Nanobody mutations against a bacterial PD(D/E)XK endonuclease domain protein

The target is a bacterial protein containing a PD(D/E)XK endonuclease domain. Its binding site combines largely hydrophobic strands with neighbouring loops.

Target sequence: MDHHTKTEGDLGVLKAQVDLYTKGYMILLPHTEHAPFDLVIYKNGVFKRVQVKYREVSSKEILEIRFRSVYSNTKGIVSTDVNKDEIDVYCVYCPNTDECYYFNPKKLHNKSLNLRVEIPKNNQLAHIKYASDYREVP

Starting nanobody sequence: QLQLVESGGGLVQAGGSMRLSCAASGSISKSAMGWHRQAPGKQRELVAAIFDGMIYYDDSVKGRFTISRDNTKNTVYLQMNSLKVEDTAVYYCARSDLKTFRFEYWGQGTQVTVSS

The two are predicted to dock like this:
Amino acid sequence: MDHHTKTEGDLGVLKAQVDLYTKGYMILLPHTEHAPFDLVIYKNGVFKRVQVKYREVSSKEILEIRFRSVYSNTKGIVSTDVNKDEIDVYCVYCPNTDECYYFNPKKLHNKSLNLRVEIPKNNQLAHIKYASDYREVP
Amino acid sequence: QLQLVESGGGLVQAGGSMRLSCAASGSISKSAMGWHRQAPGKQRELVAAIFDGMIYYDDSVKGRFTISRDNTKNTVYLQMNSLKVEDTAVYYCARSDLKTFRFEYWGQGTQVTVSS
């Protein structure tokens, strides 16, 4: 079950800000703690709404990008979808690689995407999608 | 076609305050709004922006300038406090397109001159 603490989520947002700033984006930050997006970026006259997630690599060296939130509470397992119409960029910070990966939610047809991180691994090359291909804002 | 009209510029002494207004001919509630400035011989630069509760300030104006908006009046404001000579520029209001979120609508600009 994927989950992370508020501290890990906050670190993800901070890491995204650093990465985006380095890529030449201006960052719009929440004026209050309950802002409707994690952040908004601006470059060359264009704003994009960004949702940030924190994800660790699994034991199989796979970074799983989920477009649904899954967590437990007193009512059991809860799953909520990311609203693809209100987000322009889905950003995932991976602490294992210390990198951010970027996706256009409108071009994702499945509820999850599995990416291979480039760590020593088996020679299975067919149909492999690599995290390193998702380093730029779409 | 949406129109933006800036007002409130003029001459002010250093250390003083001034409030700029930008009245839009249509709704701004779903838009990104921004204030840019252009000093003589310089490129136009983004000073402050507001989008759905998210705010940006250029480092040179943080703590001194405040952007706000009133959606019922379709107006965005820039409150400028502790003005410096370096703030002298033409200030432009800008509004994003509702679908692409690109700044596509610009006012004519209002001059702000800060004297020492």

Every structure and binding effect described here is computed rather than measured. Residues are numbered sequentially along each chain, not by an antibody scheme. Each step mutates the working design, meaning the best nanobody so far, and is compared with it. CDR1, CDR2 and CDR3 are the nanobody's recognition loops.

Step 1. Tyr56 in CDR2 rests against target Met26 and Leu28. What does Tyr56Phe do? Prediction: Computed binding is essentially unchanged, and tyrosine stays. Phenylalanine touches the same residues, suggesting that the hydroxyl contributes little.

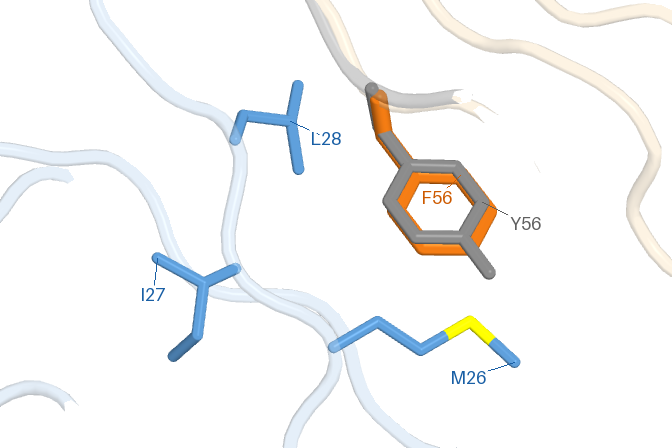
Tyr56Phe beside target Met26, Ile27 and Leu28, with the old side chain gray, the new one orange and target residues blue. Only one of the repeated predictions is pictured each time, with dashes for its possible hydrogen bonds; the text counts only contacts that most of the models share.

Step 2. Phe103 in CDR3 contacts target Tyr42 and Phe47 and shares a backbone hydrogen bond with target Gly45. How does Phe103Leu fare? Prediction: It is expected to enhance affinity and joins the working design. Leucine keeps the same contacts, so they do not explain the gain, though a smaller, more flexible hydrophobic group may fit more easily.

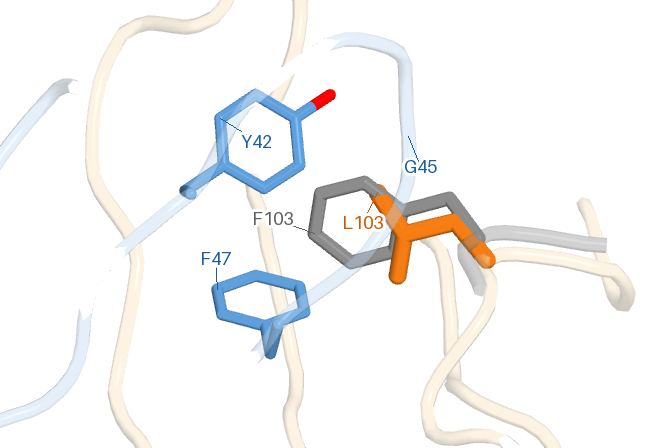
Phe103Leu with target Tyr42, Gly45 and Phe47.

Step 3. Binder Tyr56 touches target Met26 and Leu28, while Phe101 in CDR3 lies against target Phe47 and Arg49. What follows from Tyr56Leu + Phe101Gly? Prediction: The pair is predicted to weaken binding and is dropped. Leu56 adds a contact with target Tyr42, but Gly101 retains only a backbone hydrogen bond to target Phe47. CDR2 also loses its backbone bonds to target Leu29 and His31. Removing two rings may loosen the interface, although neither mutation can be blamed alone.

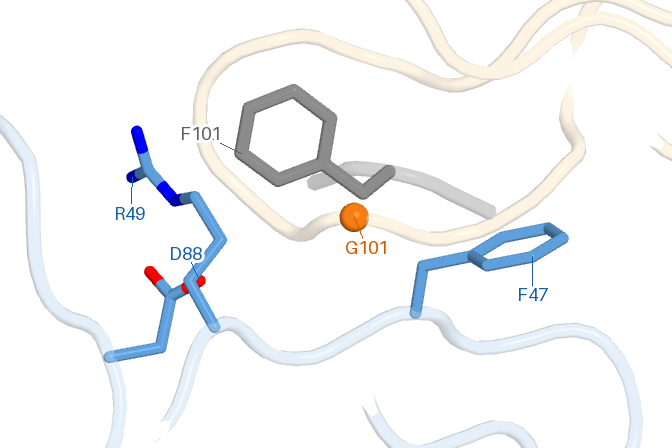
Phe101Gly with target Phe47, Arg49 and Asp88.

Step 4. In CDR2, Met54 nestles among target residues including Leu28, Pro30, Phe37 and Val40. Its neighbour Ile55 touches target His31 and bonds backbone to backbone with target Leu29. What about Met54Ile + Ile55Val? Prediction: Expected affinity falls sharply, and neither is kept. No reliable bound structure emerges. Branching near the backbone may deny isoleucine the reach of methionine, but valine could also contribute.

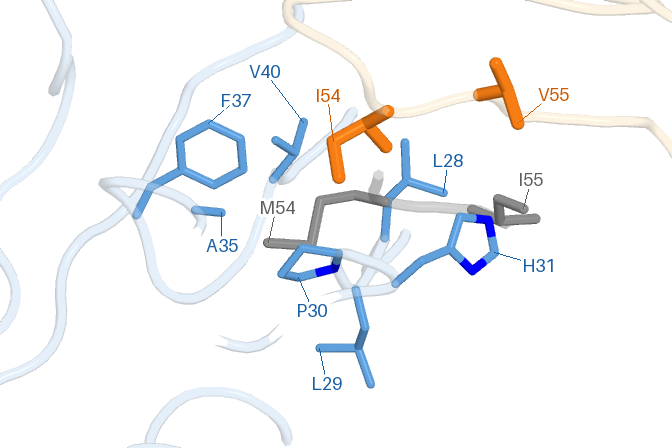
Met54Ile + Ile55Val with target Leu28, Leu29, Pro30, His31 and Phe37.

Step 5. Binder Leu103 sits against target Tyr42 and Phe47. Does Leu103Ile make a difference? Prediction: It is predicted to weaken binding greatly, so leucine remains. The nanobody cannot be placed with confidence. Since the two residues are isomers, the position of the branch probably matters.

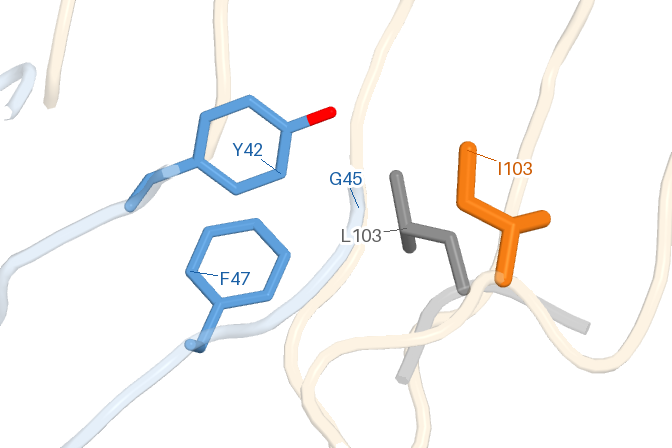
Leu103Ile laid onto the earlier design's pose, with target Tyr42, Gly45 and Phe47.

Step 6. Ala32 in CDR1 touches target Phe47. What is the effect of Ala32Tyr? Prediction: Modelled binding is much reduced, and alanine is retained. The bound arrangement is uncertain, but a phenol ring plausibly crowds a space suited to a methyl group.

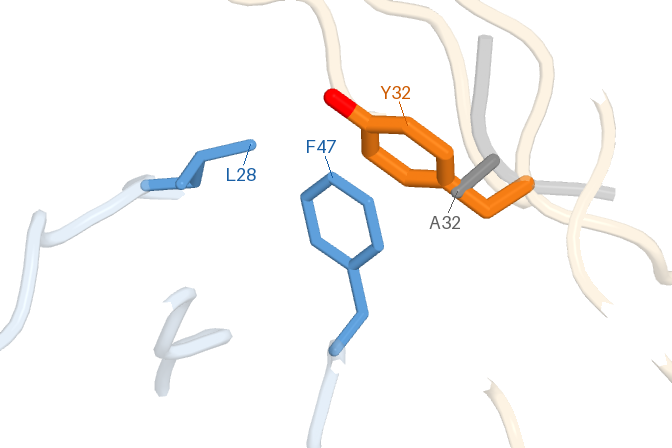
Ala32Tyr with target Leu28 and Phe47.

Step 7. Binder Leu103 meets the rings of target Tyr42 and Phe47. How does Leu103Asp compare? Prediction: It is expected to reduce affinity severely and is discarded. There is no dependable complex to inspect. Burying a carboxylate against aromatic rings would likely strip away its water without supplying a charged partner.

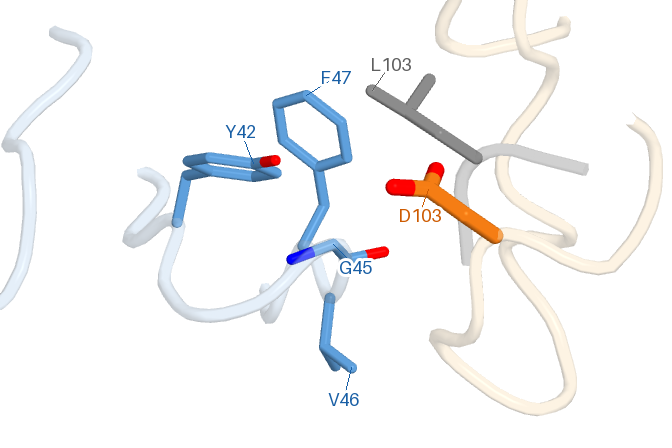
Leu103Asp with target Tyr42, Gly45, Val46 and Phe47.

Step 8. With binder Ala32 lying against target Phe47, what does Ala32Ile do? Prediction: Computed binding is greatly reduced, so alanine stays. No convincing bound structure results. Together with the tyrosine result, this suggests a size limit that applies to aliphatic and aromatic groups alike.

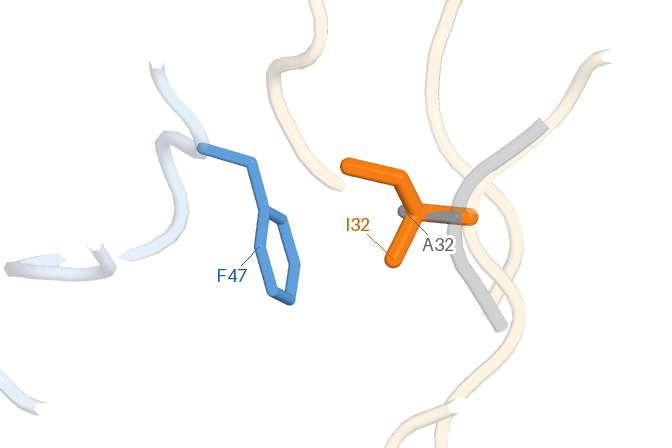
Ala32Ile with target Phe47.

Step 9. Ile50 in CDR2 only grazes target Leu28. What happens with Ile50Phe? Prediction: Expected affinity is about the same, and the working design keeps isoleucine. The ring makes no consistent contact with the target, which may explain why the exchange matters little.

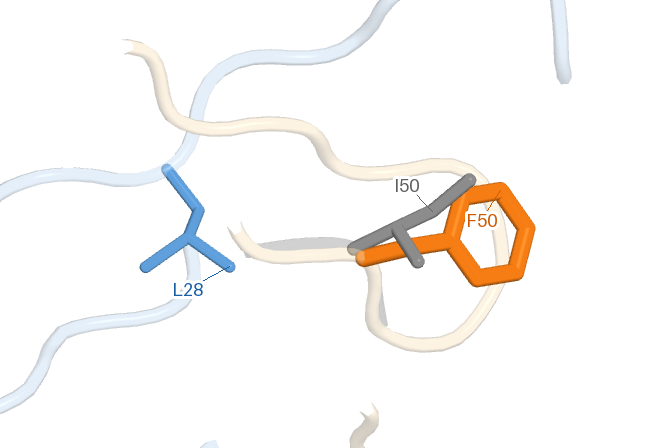
Ile50Phe with target Leu28.

Step 10. Ala49 in CDR2 abuts target Phe47. How does Ala49Trp fare? Prediction: It is predicted to weaken binding drastically and is not adopted. The nanobody's placement becomes unreliable, perhaps because the bulky indole holds the two surfaces apart.

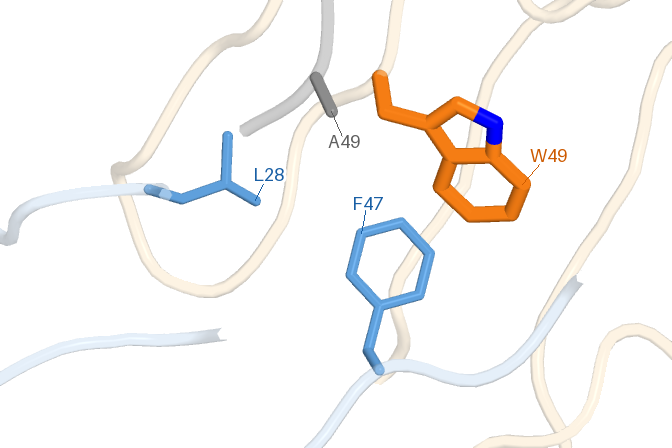
Ala49Trp with target Leu28 and Phe47.

Step 11. Glu104 in CDR3 has no persistent contact with the target. What does Glu104Ala do? Prediction: Modelled binding is improved, and the mutation is carried forward. Alanine makes no lasting contact either, so the contacts offer no explanation. Removing the charge might influence the loop's shape or its electrostatics.

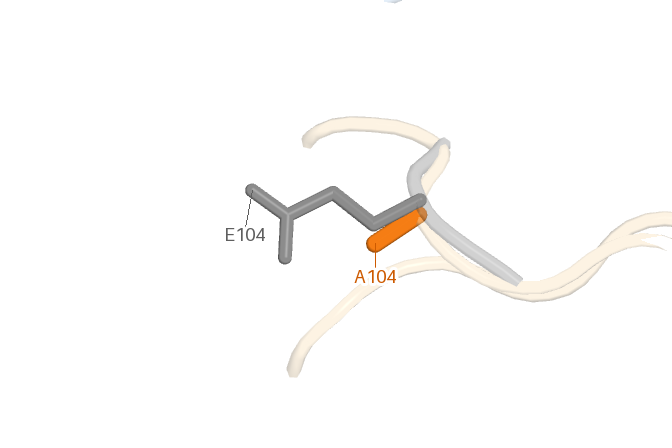
Glu104Ala, with no target residue near enough to be drawn.

Step 12. Phe51 in CDR2 presses against target Val40, Phe47 and Arg49. What follows from Phe51Asp? Prediction: A large loss of affinity is expected, and phenylalanine stays. The complex cannot be modelled reliably. Aspartate could in principle pair with the arginine, but any such attraction apparently fails to replace the ring's hydrophobic packing.

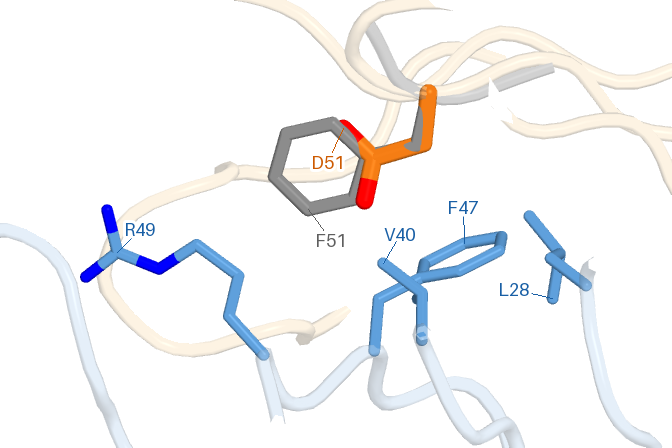
Phe51Asp laid onto the earlier design's pose, with target Leu28, Val40, Phe47 and Arg49.

Step 13. Binder Met54 touches target Leu28, Leu29, Pro30, Phe37, Leu39 and Val40, whereas Leu98 in CDR3 has no regular target partner. What about Met54Phe + Leu98Thr? Prediction: The pair is predicted to strengthen binding, and both enter the working design. Phe54 keeps those contacts and adds target Ala35 and Asp38, while binder Tyr56 now reaches target Ile27. Thr98 still has no regular partner. Fuller packing around the ring is a plausible cause, though the two mutations are not tested separately.

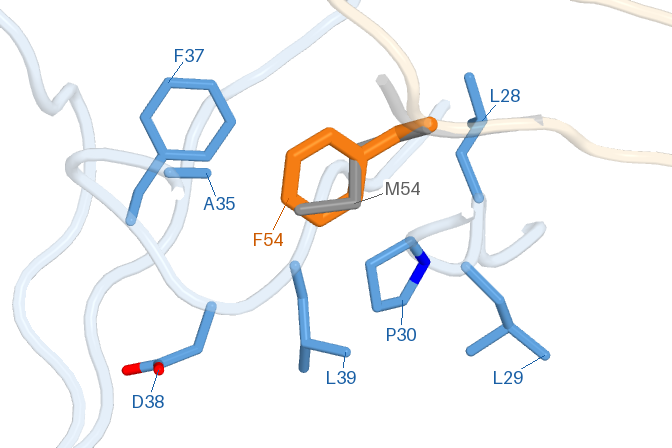
Met54Phe with target Leu28, Pro30, Ala35, Phe37 and Asp38.

Step 14. Binder Ala49 touches target Phe47, and binder Ile55 leans on target His31. How does Ala49Phe + Ile55Gln compare? Prediction: Computed binding is reduced, so both are set aside. Phe49 reaches target Leu28 and Tyr42 as well as Phe47, but the binder's framework Leu46 loses its contact with target Tyr42. Gln55 keeps the backbone bond to target Leu29 while letting go of target His31. Crowding at position 49, lost packing at 55, or both may be responsible.

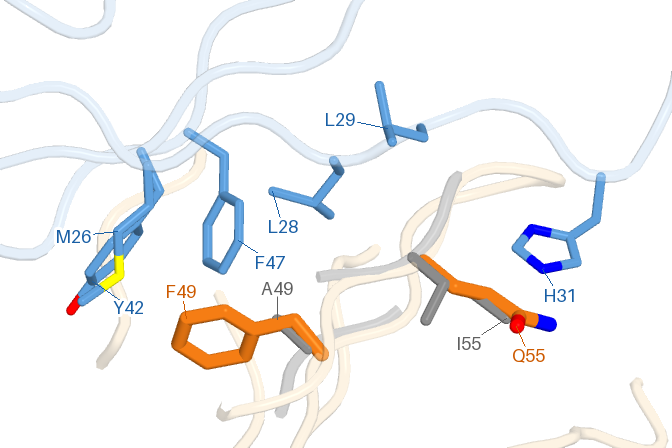
Ala49Phe + Ile55Gln with target Leu28, Leu29, His31, Tyr42 and Phe47.

Step 15. Binder Ala32 meets target Phe47, and binder Tyr56 spans target Met26, Ile27 and Leu28. What does Ala32Ile + Tyr56Leu do? Prediction: It is expected to reduce affinity sharply and is rejected. Ile32 still touches target Phe47, but binder Phe51 no longer does. Leu56 misses target Ile27, and binder Leu103 parts from target Tyr42. Step 8 suggests that Ile32 could be enough to cause the loss, possibly by wedging the surfaces apart.

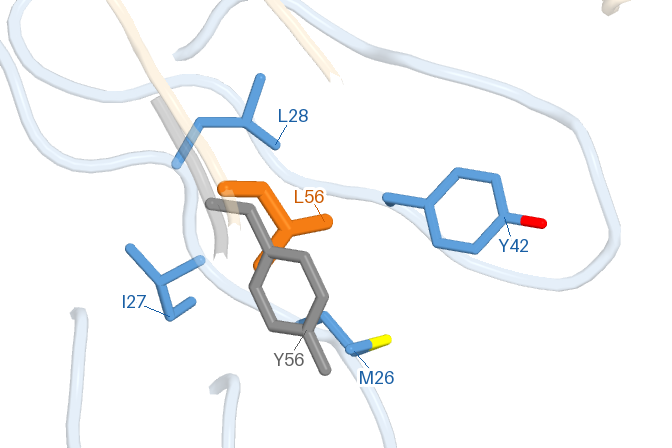
Tyr56Leu with target Met26, Ile27, Leu28 and Tyr42.

Step 16. Binder Phe51 contacts target Val40, Phe47 and Arg49. What is the effect of Phe51Tyr? Prediction: It is predicted to weaken binding, leaving the working design as it is. Tyrosine keeps target Arg49 but trades target Val40 and Phe47 for Phe37. Its hydroxyl may suit the nonpolar patch poorly and shift the ring.

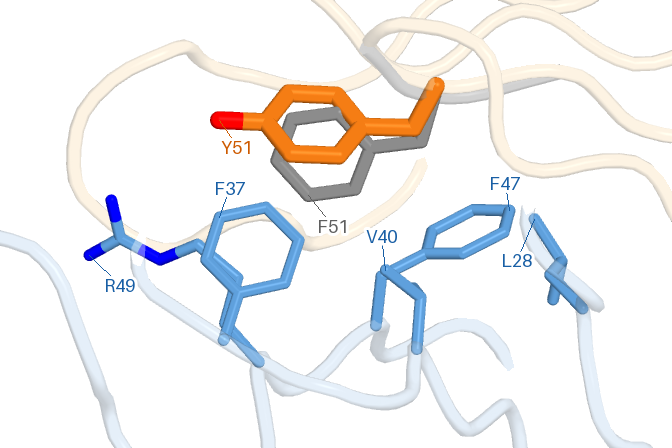
Phe51Tyr with target Phe37, Val40, Phe47 and Arg49.

Step 17. Binder Phe54 lies among target Leu28 to Pro30, Ala35, and Phe37 to Val40. How does Phe54Trp fare? Prediction: Modelled binding is reduced, and phenylalanine remains. Tryptophan loses target Asp38 and Leu39, while binder Leu46 and Tyr56 lose target Met26 and Ile27, respectively. The larger ring probably cannot settle as deeply.

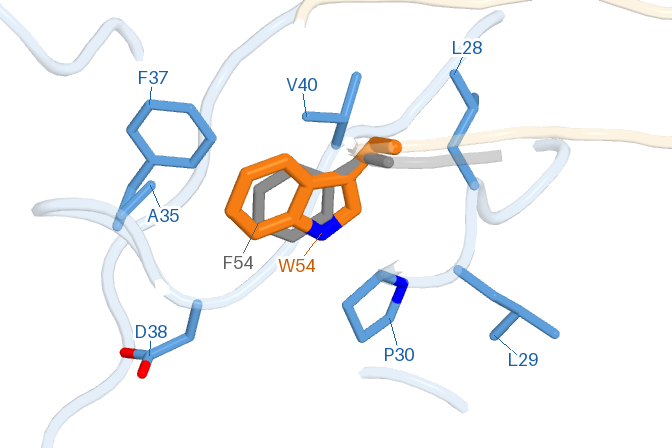
Phe54Trp with target Leu28, Pro30, Ala35, Phe37, Asp38 and Val40.

The best design overall carries Met54Phe + Leu98Thr + Phe103Leu + Glu104Ala. Its predicted binding is greatly improved over the start, and its interface is modelled with confidence.

Final nanobody sequence: QLQLVESGGGLVQAGGSMRLSCAASGSISKSAMGWHRQAPGKQRELVAAIFDGFIYYDDSVKGRFTISRDNTKNTVYLQMNSLKVEDTAVYYCARSDTKTFRLAYWGQGTQVTVSS

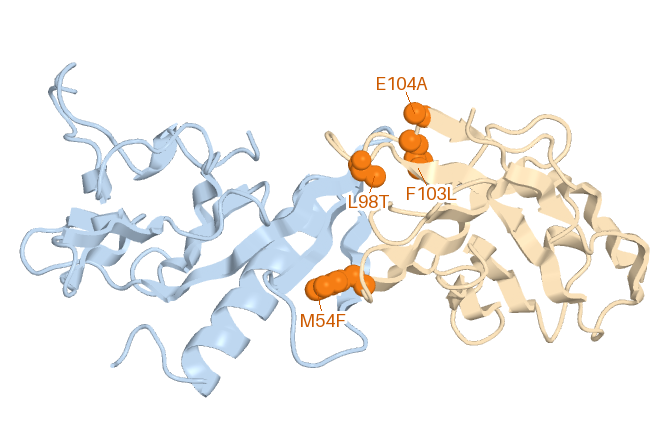
The whole final complex, with the target pale blue, the binder pale orange and side chains that differ from the start as orange spheres.

Against this target, the predictions favor closely fitted hydrophobic side chains in CDR2 and CDR3. Backbone hydrogen bonds support them, joining binder Gly53, Ile55, Phe101 and Leu103 to target His31, Leu29, Phe47 and Gly45, respectively. Binder position 54 has the broadest contacts and does best with phenylalanine, introduced alongside Thr98. Position 51 favors phenylalanine, 103 favors leucine, and 56 accepts tyrosine or phenylalanine. Alanine suits positions 32 and 49, both facing target Phe47, and is preferred to glutamate at 104. Binder Ile55 and Phe101 seem worth keeping, although that evidence comes only from paired mutations.

The predictions disfavor bulk at binder positions 32 and 49, aspartate at 51 or 103, and tryptophan at 54. They also argue against two seemingly conservative choices, tyrosine at 51 and isoleucine at 103, where exact shape appears to matter alongside hydrophobicity.